# A nanobody against NADH:ubiquinone oxidoreductase subunit AB1b

The target was vertebrate NADH:ubiquinone oxidoreductase subunit AB1b, a member of the mitochondrial acyl carrier protein family. The site lay along an acidic helix with exposed hydrophobic side chains and continued through the loop that follows it.

Target sequence: MCRKIPSVGVLCRQYGDLPPLTLETIKERVMYVLKLYDKINPEKLQTSSHFMKDLGLDSLDQVEIIMAMEDEFGFEIPDAEAEKLMTPEEIVQYIADKKDVYE

Starting nanobody: QVQLQESGGGLVQAGGSLRLSCAASGSISSFKAMGWYRQAPGKQRELVAVIMRGGGAYADSVKGRFTISRDNAKNTVYLQMDSLRPEDTAVYYCNARSGYPRSNQYWGQGTQVTVSS

Predicted structure:
């Protein structure tokens, strides 16, 4: 129980655990991370947006995005697999596959 | 806790070269990634180059001019900066990222690079 931060809705495991891992909650978390990335205009961000072709990012940005996803979901994405993930929906599908999420 | 110390910054004429070093207080071989960010006055900090186990990657603005490398025995990452331009003027920060399960970031204090025309 997180008792020392009353003004922030800090949700500990008792009252505010992360949502169940479903396709929808994976998508919500992926989109949340991407909206925080300073080079992405959140109003142009869609699940089908290609990082380079649609959002104007370069290959280094894609690397940084993947590292942020590893941080968010708590597992490592091998570099060879990571380099193929160019849209939010591809990231969502990859995470869902790795975490055995079908719904 | 890992500490990062940058060195090698300074004043250089356009077209010149500098080599930045980032010495870590512990082993760097366990990090998933190490890299260099820069921040020019009035601008946001931007990633310039990163090195991972699979090799290095570079921002388009520096590709072909900058080279990132590491020496695991010395626990040091380098940024060789060639063909410097005035727009490369910035404070350069070293960054290191541990992999899962300890997804921590570590930052150096920064080193100033000034490129005069």
């Amino acid at each position: 129980m997180c008792r020392k931060i009353p003004s922030v809705g800090v949700l500990c495991r008792q009252y505010g655990d992360l949502p169940p891992l479903t396709l929808e909650t994976i998508k919500e978390r992926v989109m949340y991370v991407l909206k925080l990335y300073d080079k992405i205009n959140p109003e142009k961000l869609q699940t089908s947006s290609h990082f380079m072709k649609d959002l104007g990012l370069d290959s280094l940005d894609q690397v940084e995005i993947i590292m942020a996803m590893e941080d968010e979901f708590g597992f490592e994405i091998p570099d060879a697999e990571a380099e193929k993930l160019m849209t939010p929906e591809e990231i969502v599908q990859y995470i869902a596959d790795k975490k055995d999420v079908y719904e | 806790q890992v500490q990062l110390q940058e060195s090698g910054g300074g004043l250089v004429q356009a077209g010149g070269s500098l080599r930045l070093s980032c010495a870590a207080s512990g082993s760097i071989s366990s990090f998933k990634a190490m890299g260099w960010y820069r921040q020019a006055p009035g601008k946001q900090r931007e990633l310039v180059a990163v090195i991972m186990r699979g090799g290095g990657a570079y921002a388009d603005s520096v590709k072909g001019r900058f080279t990132i490398s590491r020496d695991n025995a010395k626990n040091t990452v380098y940024l060789q900066m060639d063909s410097l331009r005035p727009e490369d003027t910035a404070v350069y920060y070293c960054n290191a990222r541990s992999g899962y399960p300890r997804s921590n970031q570590y930052w150096g204090q920064g080193t100033q690079v000034t490129v005069s025309s």

All structures and effects on binding were computed, and none has been tested at the bench. Numbering is sequential along each chain and follows no antibody scheme.

On the target, the helix presented L60, V63, E64, M67, E70 and D71, the loop carried G74 to I77, and D79 lay just beyond. Each round made one mutation in the nanobody, starting from the best design up to that point, called the reference.

## CDR3 and the end of the target helix

Round 1 changed R to S at position 97 in CDR3, where the arginine had rested against target M67 and formed a salt bridge with D71. The variant showed a loss in predicted affinity and was dropped. It could not be placed reliably on the target, but serine presumably lacked both the reach and the charge to replace arginine.

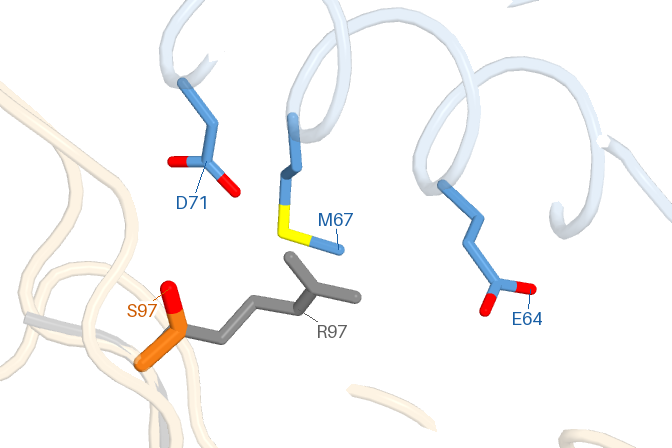
R to S at position 97, overlaid on the reference pose near target E64, M67 and D71, with the old side chain gray, the new one orange and target residues blue. Dashes in these pictures mark polar contacts in a single prediction; some don't hold up in repeat predictions, and the text doesn't count them.

Round 2 made S to Y at position 103, replacing a CDR3 serine that hydrogen-bonded to target D71. This made no real difference to modelled complex formation, and serine stayed. The tyrosine lay against target G74 and F75 and bonded to the F75 backbone, while nanobody Y100 lost touch with G74, so the gains and losses may have cancelled.

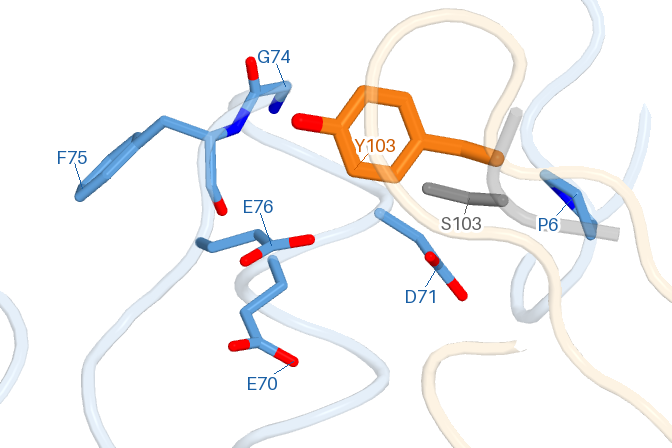
S to Y at position 103, with target D71, G74 and F75.

## CDR1 and CDR2 at the acidic cluster

Round 3 changed K to R at position 32 in CDR1. The lysine had paired with target E70, E76 and D79 and hydrogen-bonded to the I77 backbone. Relative to the reference, arginine was predicted to favor the complex, and it was carried forward. It traded the E76 salt bridge for packing and kept the rest, while the backbone of nanobody R53 gained a bond to D79. The broad, flat guanidinium group probably suited this cluster better than a compact amine.

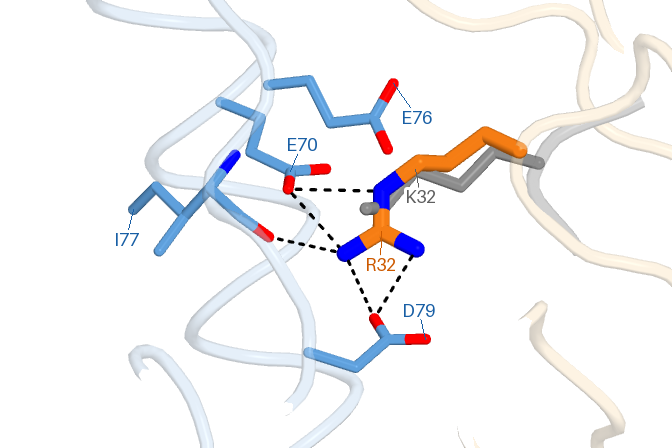
K to R at position 32, among target E70, E76, I77 and D79.

Round 4 tried R to Y at position 32, removing the arginine that bridged target E70 and D79. The computed outcome was a large loss of engagement, so R32 remained. No dependable pose emerged, though a neutral, rigid ring would be a poor partner for closely spaced carboxylates.

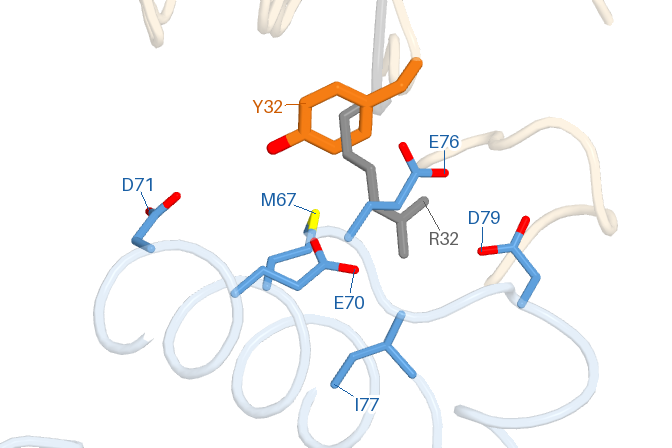
R to Y at position 32, overlaid on the reference pose beside target E70, E76 and D79.

Round 5 made M to Y at position 52 in CDR2, where methionine lay against target V63 and D79. With this mutation, binding was expected to be poorer, and it was set aside. The variant's placement was uncertain; the ring may have fitted badly where a flexible chain had been accommodated.

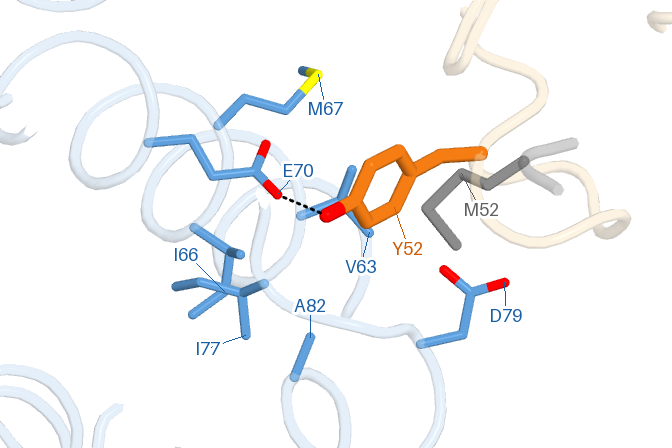
M to Y at position 52, with target V63, M67, E70 and D79.

## The target loop and the margins of the site

Round 6 changed Y to F at position 100 in CDR3, whose ring sat against target G74 and F75. The mutation helped predicted binding and entered the reference. Phenylalanine kept those contacts and added target E70 and E76, while nanobody R97 shifted its salt bridge from E64 to D71. Shedding the hydroxyl may have spared the cost of burying a polar group that had no good partner.

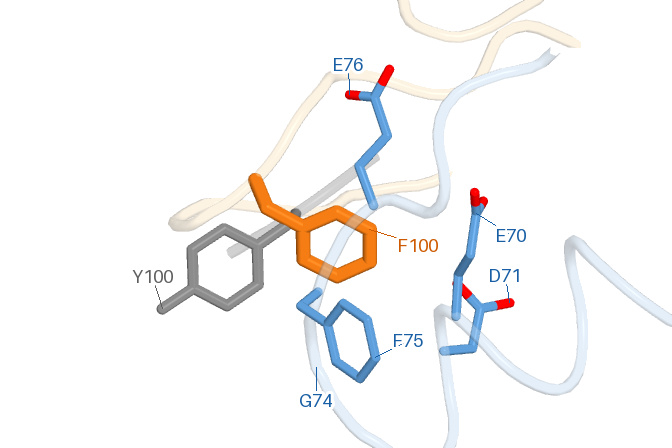
Y to F at position 100, with target E70, G74, F75 and E76.

Round 7 made G to H at position 56, a CDR2 residue with no persistent target contact. Predicted affinity was essentially unchanged, and glycine was retained. Histidine found no steady partner either, which probably explains the indifference. Elsewhere, nanobody A33 and M52 met target M67 and nanobody A57 met target L60, but R97 lost its bridge to target D71.

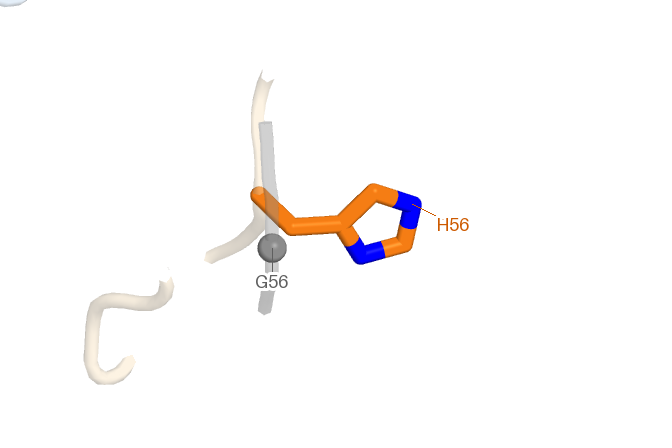
G to H at position 56, with no target residue near enough to draw.

Round 8 changed S to N at position 103, where serine by now only grazed target D71. The consequence for modelled complex formation was a gain, and N103 was adopted. Its amide hydrogen-bonded to D71, suggesting that a slightly longer donor spanned the gap better, whereas the much larger tyrosine had gone to the loop without benefit.

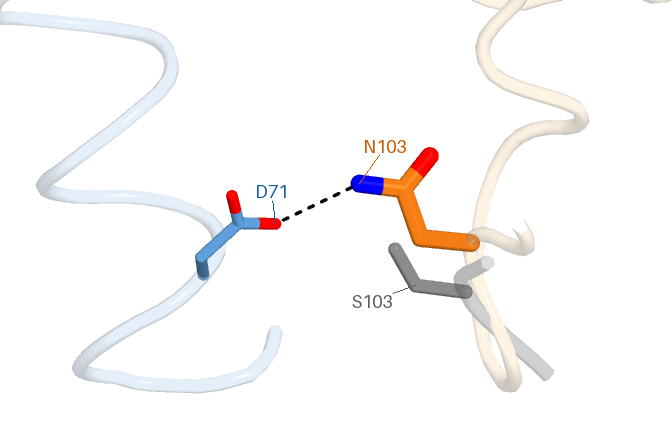
S to N at position 103, beside target D71.

## The cluster around target E70 and the adjoining loop

Round 9 tried R to L at position 32, giving up salt bridges to target E70 and D79 and the bond to the I77 backbone. Against the reference, leucine was predicted to disfavor the complex strongly and was rejected. Its contacts could not be assigned with confidence. Since aliphatic and aromatic replacements both fared badly, the missing charge was the likely cause.

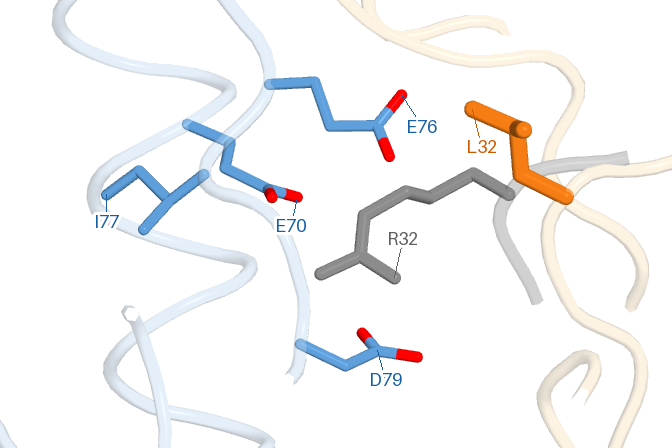
R to L at position 32, overlaid on the reference pose with target E70, E76, I77 and D79.

Round 10 made M to R at position 52, where methionine still touched target V63 and D79. The computed outcome was improved engagement, and this became the reference. R52 lay along target M67, paired with E70 and D79, and bonded to the I77 backbone. Nanobody R32 released I77 and D79 and took up D71, to which nanobody N103 lost its bond. Nanobody V50 and R53 also gained packing on target M67 and E76, respectively. The acidic cluster apparently had room for a second cation, with the two arginines dividing it between them.

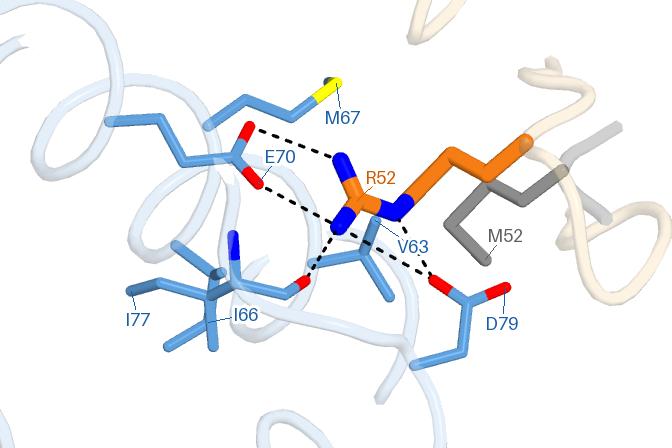
M to R at position 52, with target V63, M67, E70, I77 and D79.

Round 11 changed F to L at position 100, where the ring covered target E70, G74, F75 and E76. Binding was expected to be comparable, so F100 stayed. Leucine reached the same residues, although nanobody R53 no longer leaned on E76. Aromaticity seemed unnecessary here.

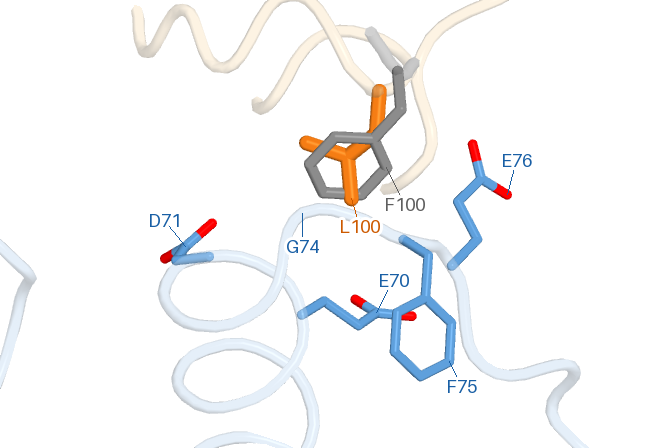
F to L at position 100, against target E70, G74, F75 and E76.

Round 12 repeated R to Y at position 32, now with R52 present and R32 bridging target E70 and D71. The mutation badly hurt predicted binding and was discarded. Tyrosine contacted E70 and E76 and hydrogen-bonded to E70, but the salt bridges were gone. Nanobody F100 also slipped off target E70 and G74, and nanobody D60 lost its backbone bond to target D58. A neighboring arginine did not seem able to stand in for the charge at this position.

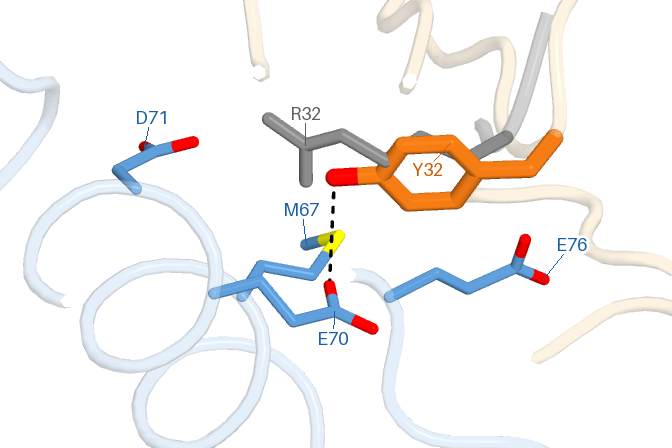
R to Y at position 32, with target M67, E70, D71 and E76.

Round 13 made R to I at position 53 in CDR2, removing packing and a salt bridge with target E76. Predicted affinity stayed about level, and the reference stood. Isoleucine merely brushed target D79, and nanobody R32 lost its packing on E76. The original ion pair was probably worth little, as is common when water competes for the charges.

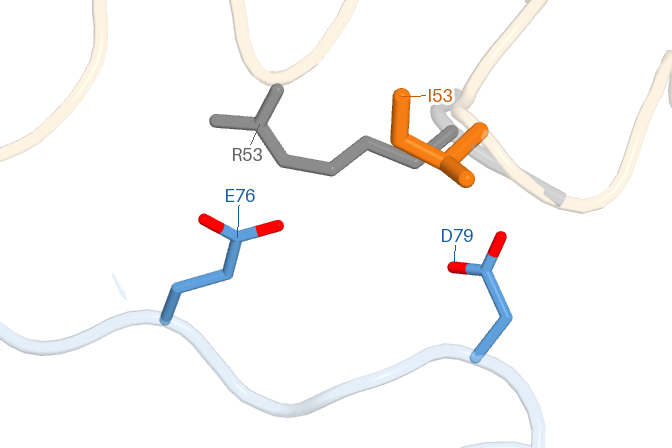
R to I at position 53, near target E76 and D79.

Round 14 changed R to K at position 32, where arginine lay against target E70 and E76 and paired with E70 and D71. For modelled complex formation this meant a loss, and arginine was kept. Lysine held the E70 bridge and E76 packing but missed D71. Nanobody N103 gained a bond to D71 as Q105 lost one, and R52 and R53 each gave up some packing. Charge alone seemed to do only part of the job, with arginine's reach and shape supplying the rest.

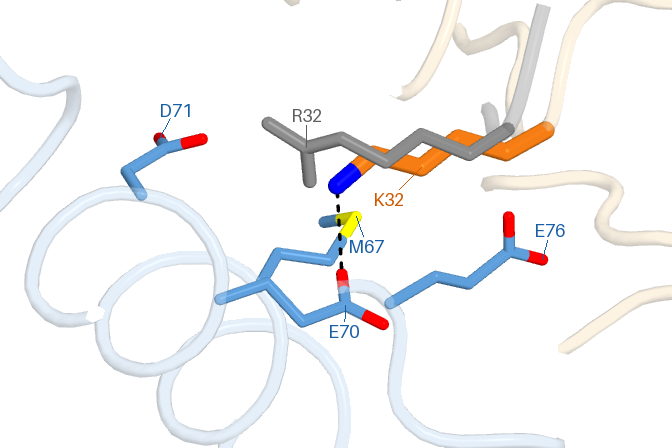
R to K at position 32, with target M67, E70, D71 and E76.

Round 15 tried F to S at position 100, taking the ring away from target E70 and the G74 to E76 stretch. Relative to the reference, the complex was predicted to be largely unaffected, and F100 remained. Serine made no lasting contact; nanobody N103 bonded to the target E70 backbone, and R52 came off target M67. The contacts do not explain this tolerance well. Perhaps the earlier gain owed more to removing tyrosine than to phenylalanine's packing, or that packing mattered less once R52 was present.

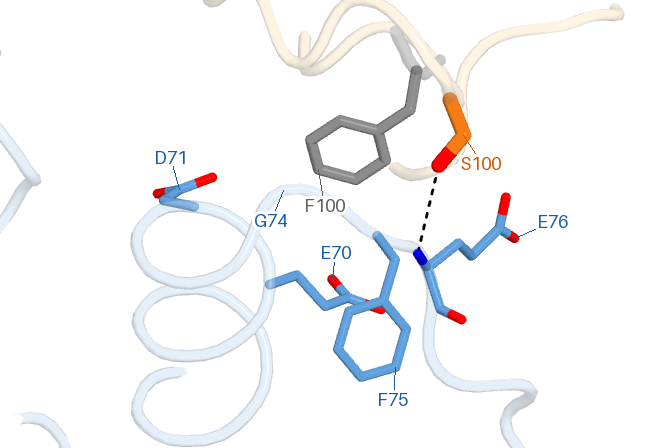
F to S at position 100, with target E70, G74, F75 and E76.

## CDR2 and CDR3 along the helix and loop

Round 16 made R to K at position 53, again replacing the arginine paired with target E76. The computed outcome was no appreciable change in engagement, and R53 stayed. Lysine only skimmed target D79, as isoleucine had, which supported the view that this bridge was dispensable.

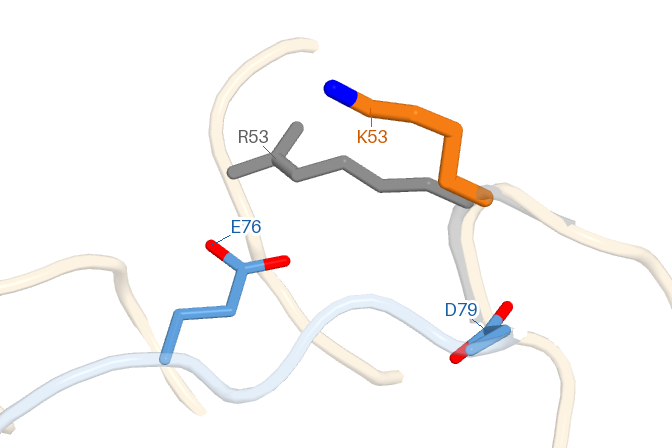
R to K at position 53, near target E76 and D79.

Round 17 changed R to H at position 52, where arginine engaged target M67, E70, D79 and the I77 backbone. With histidine, binding was expected to be far poorer, and the mutation was not kept. There was no trustworthy pose to inspect. Histidine is shorter and mostly neutral at physiological pH, so it probably could not link the carboxylates.

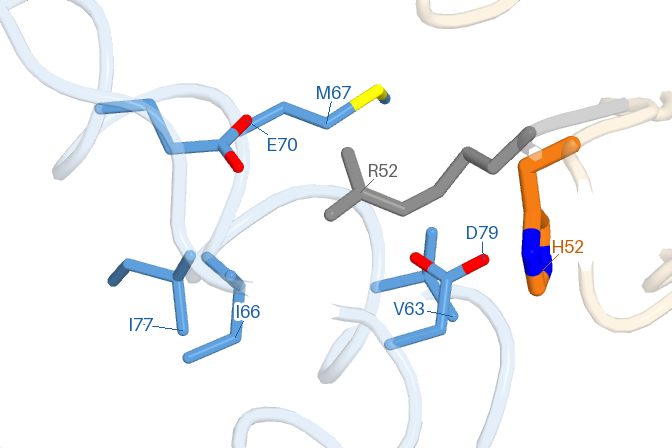
R to H at position 52, with target M67, E70, I77 and D79.

Round 18 made Y to F at position 58, a CDR2 residue in glancing contact with target S59 and L60. This neither helped nor hurt predicted binding, and tyrosine was retained. Phenylalanine made the same faint contacts, so the hydroxyl appeared to contribute little.

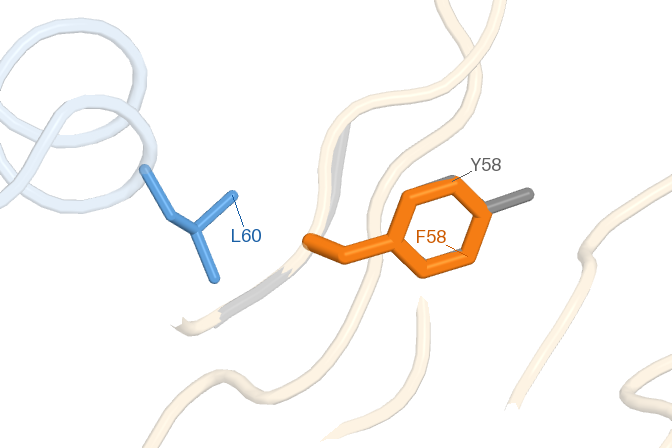
Y to F at position 58, beside target L60.

Round 19 changed R to M at position 97, where arginine lay against target P6 and M67 and paired with D71. The variant lost predicted affinity and was dropped. Methionine kept only the M67 contact. Nanobody Y37 came off target P6 and R32 lost packing on target E70 and E76, which new helix contacts from nanobody R32 and A57 apparently did not offset. Together with serine, this suggested a need for charge as well as length, although the D71 bridge had vanished without penalty in round 7 and may not be the whole explanation.

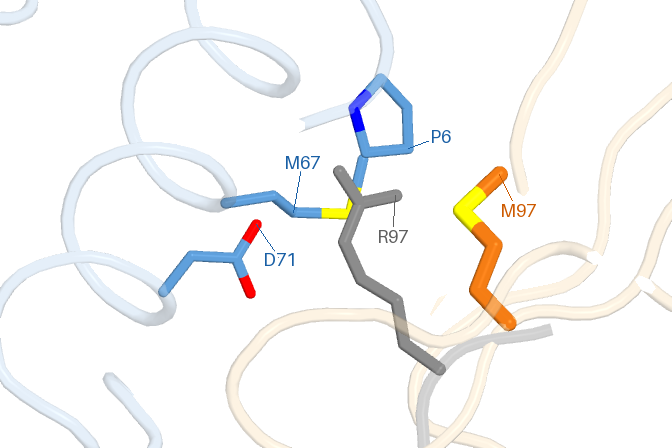
R to M at position 97, with target P6, M67 and D71.

## The interface as a whole

The best design was the reference established in round 10, which was predicted to bind far better than the starting nanobody. It carried K to R at position 32, M to R at position 52, Y to F at position 100 and S to N at position 103.

Final nanobody: QVQLQESGGGLVQAGGSLRLSCAASGSISSFRAMGWYRQAPGKQRELVAVIRRGGGAYADSVKGRFTISRDNAKNTVYLQMDSLRPEDTAVYYCNARSGFPRNNQYWGQGTQVTVSS

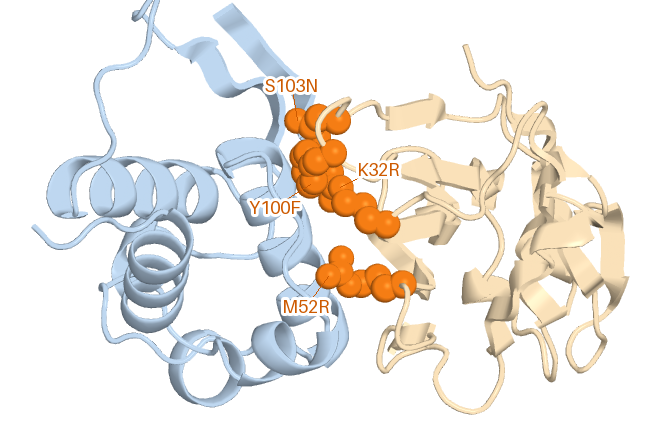
The final complex, with the target pale blue, the nanobody pale orange and the side chains that differ from the start as orange spheres.

The predictions favored long, positively charged side chains reaching into the target's acidic cluster: nanobody R32 at target E70 and D71, R52 at E70 and D79, and R97 at D71, with the latter two also lying against target M67. Every replacement tried for these arginines lowered predicted binding. The substitutions most to be avoided were neutral residues at position 32 and rings at position 52, and even lysine at 32 fell short.

Around that core, the predictions preferred asparagine to serine at position 103, near target D71. At position 100 they preferred phenylalanine to tyrosine, though leucine and serine later served about as well. Positions 53, 56 and 58 tolerated what was tried, and position 53 suggested that positive charge pays only where it is well placed. Nanobody L47 and V50 covered target L60 and M67, and nanobody Y37 and W107 met target P6, but these were never varied, so the value of their hydrophobic packing remained open.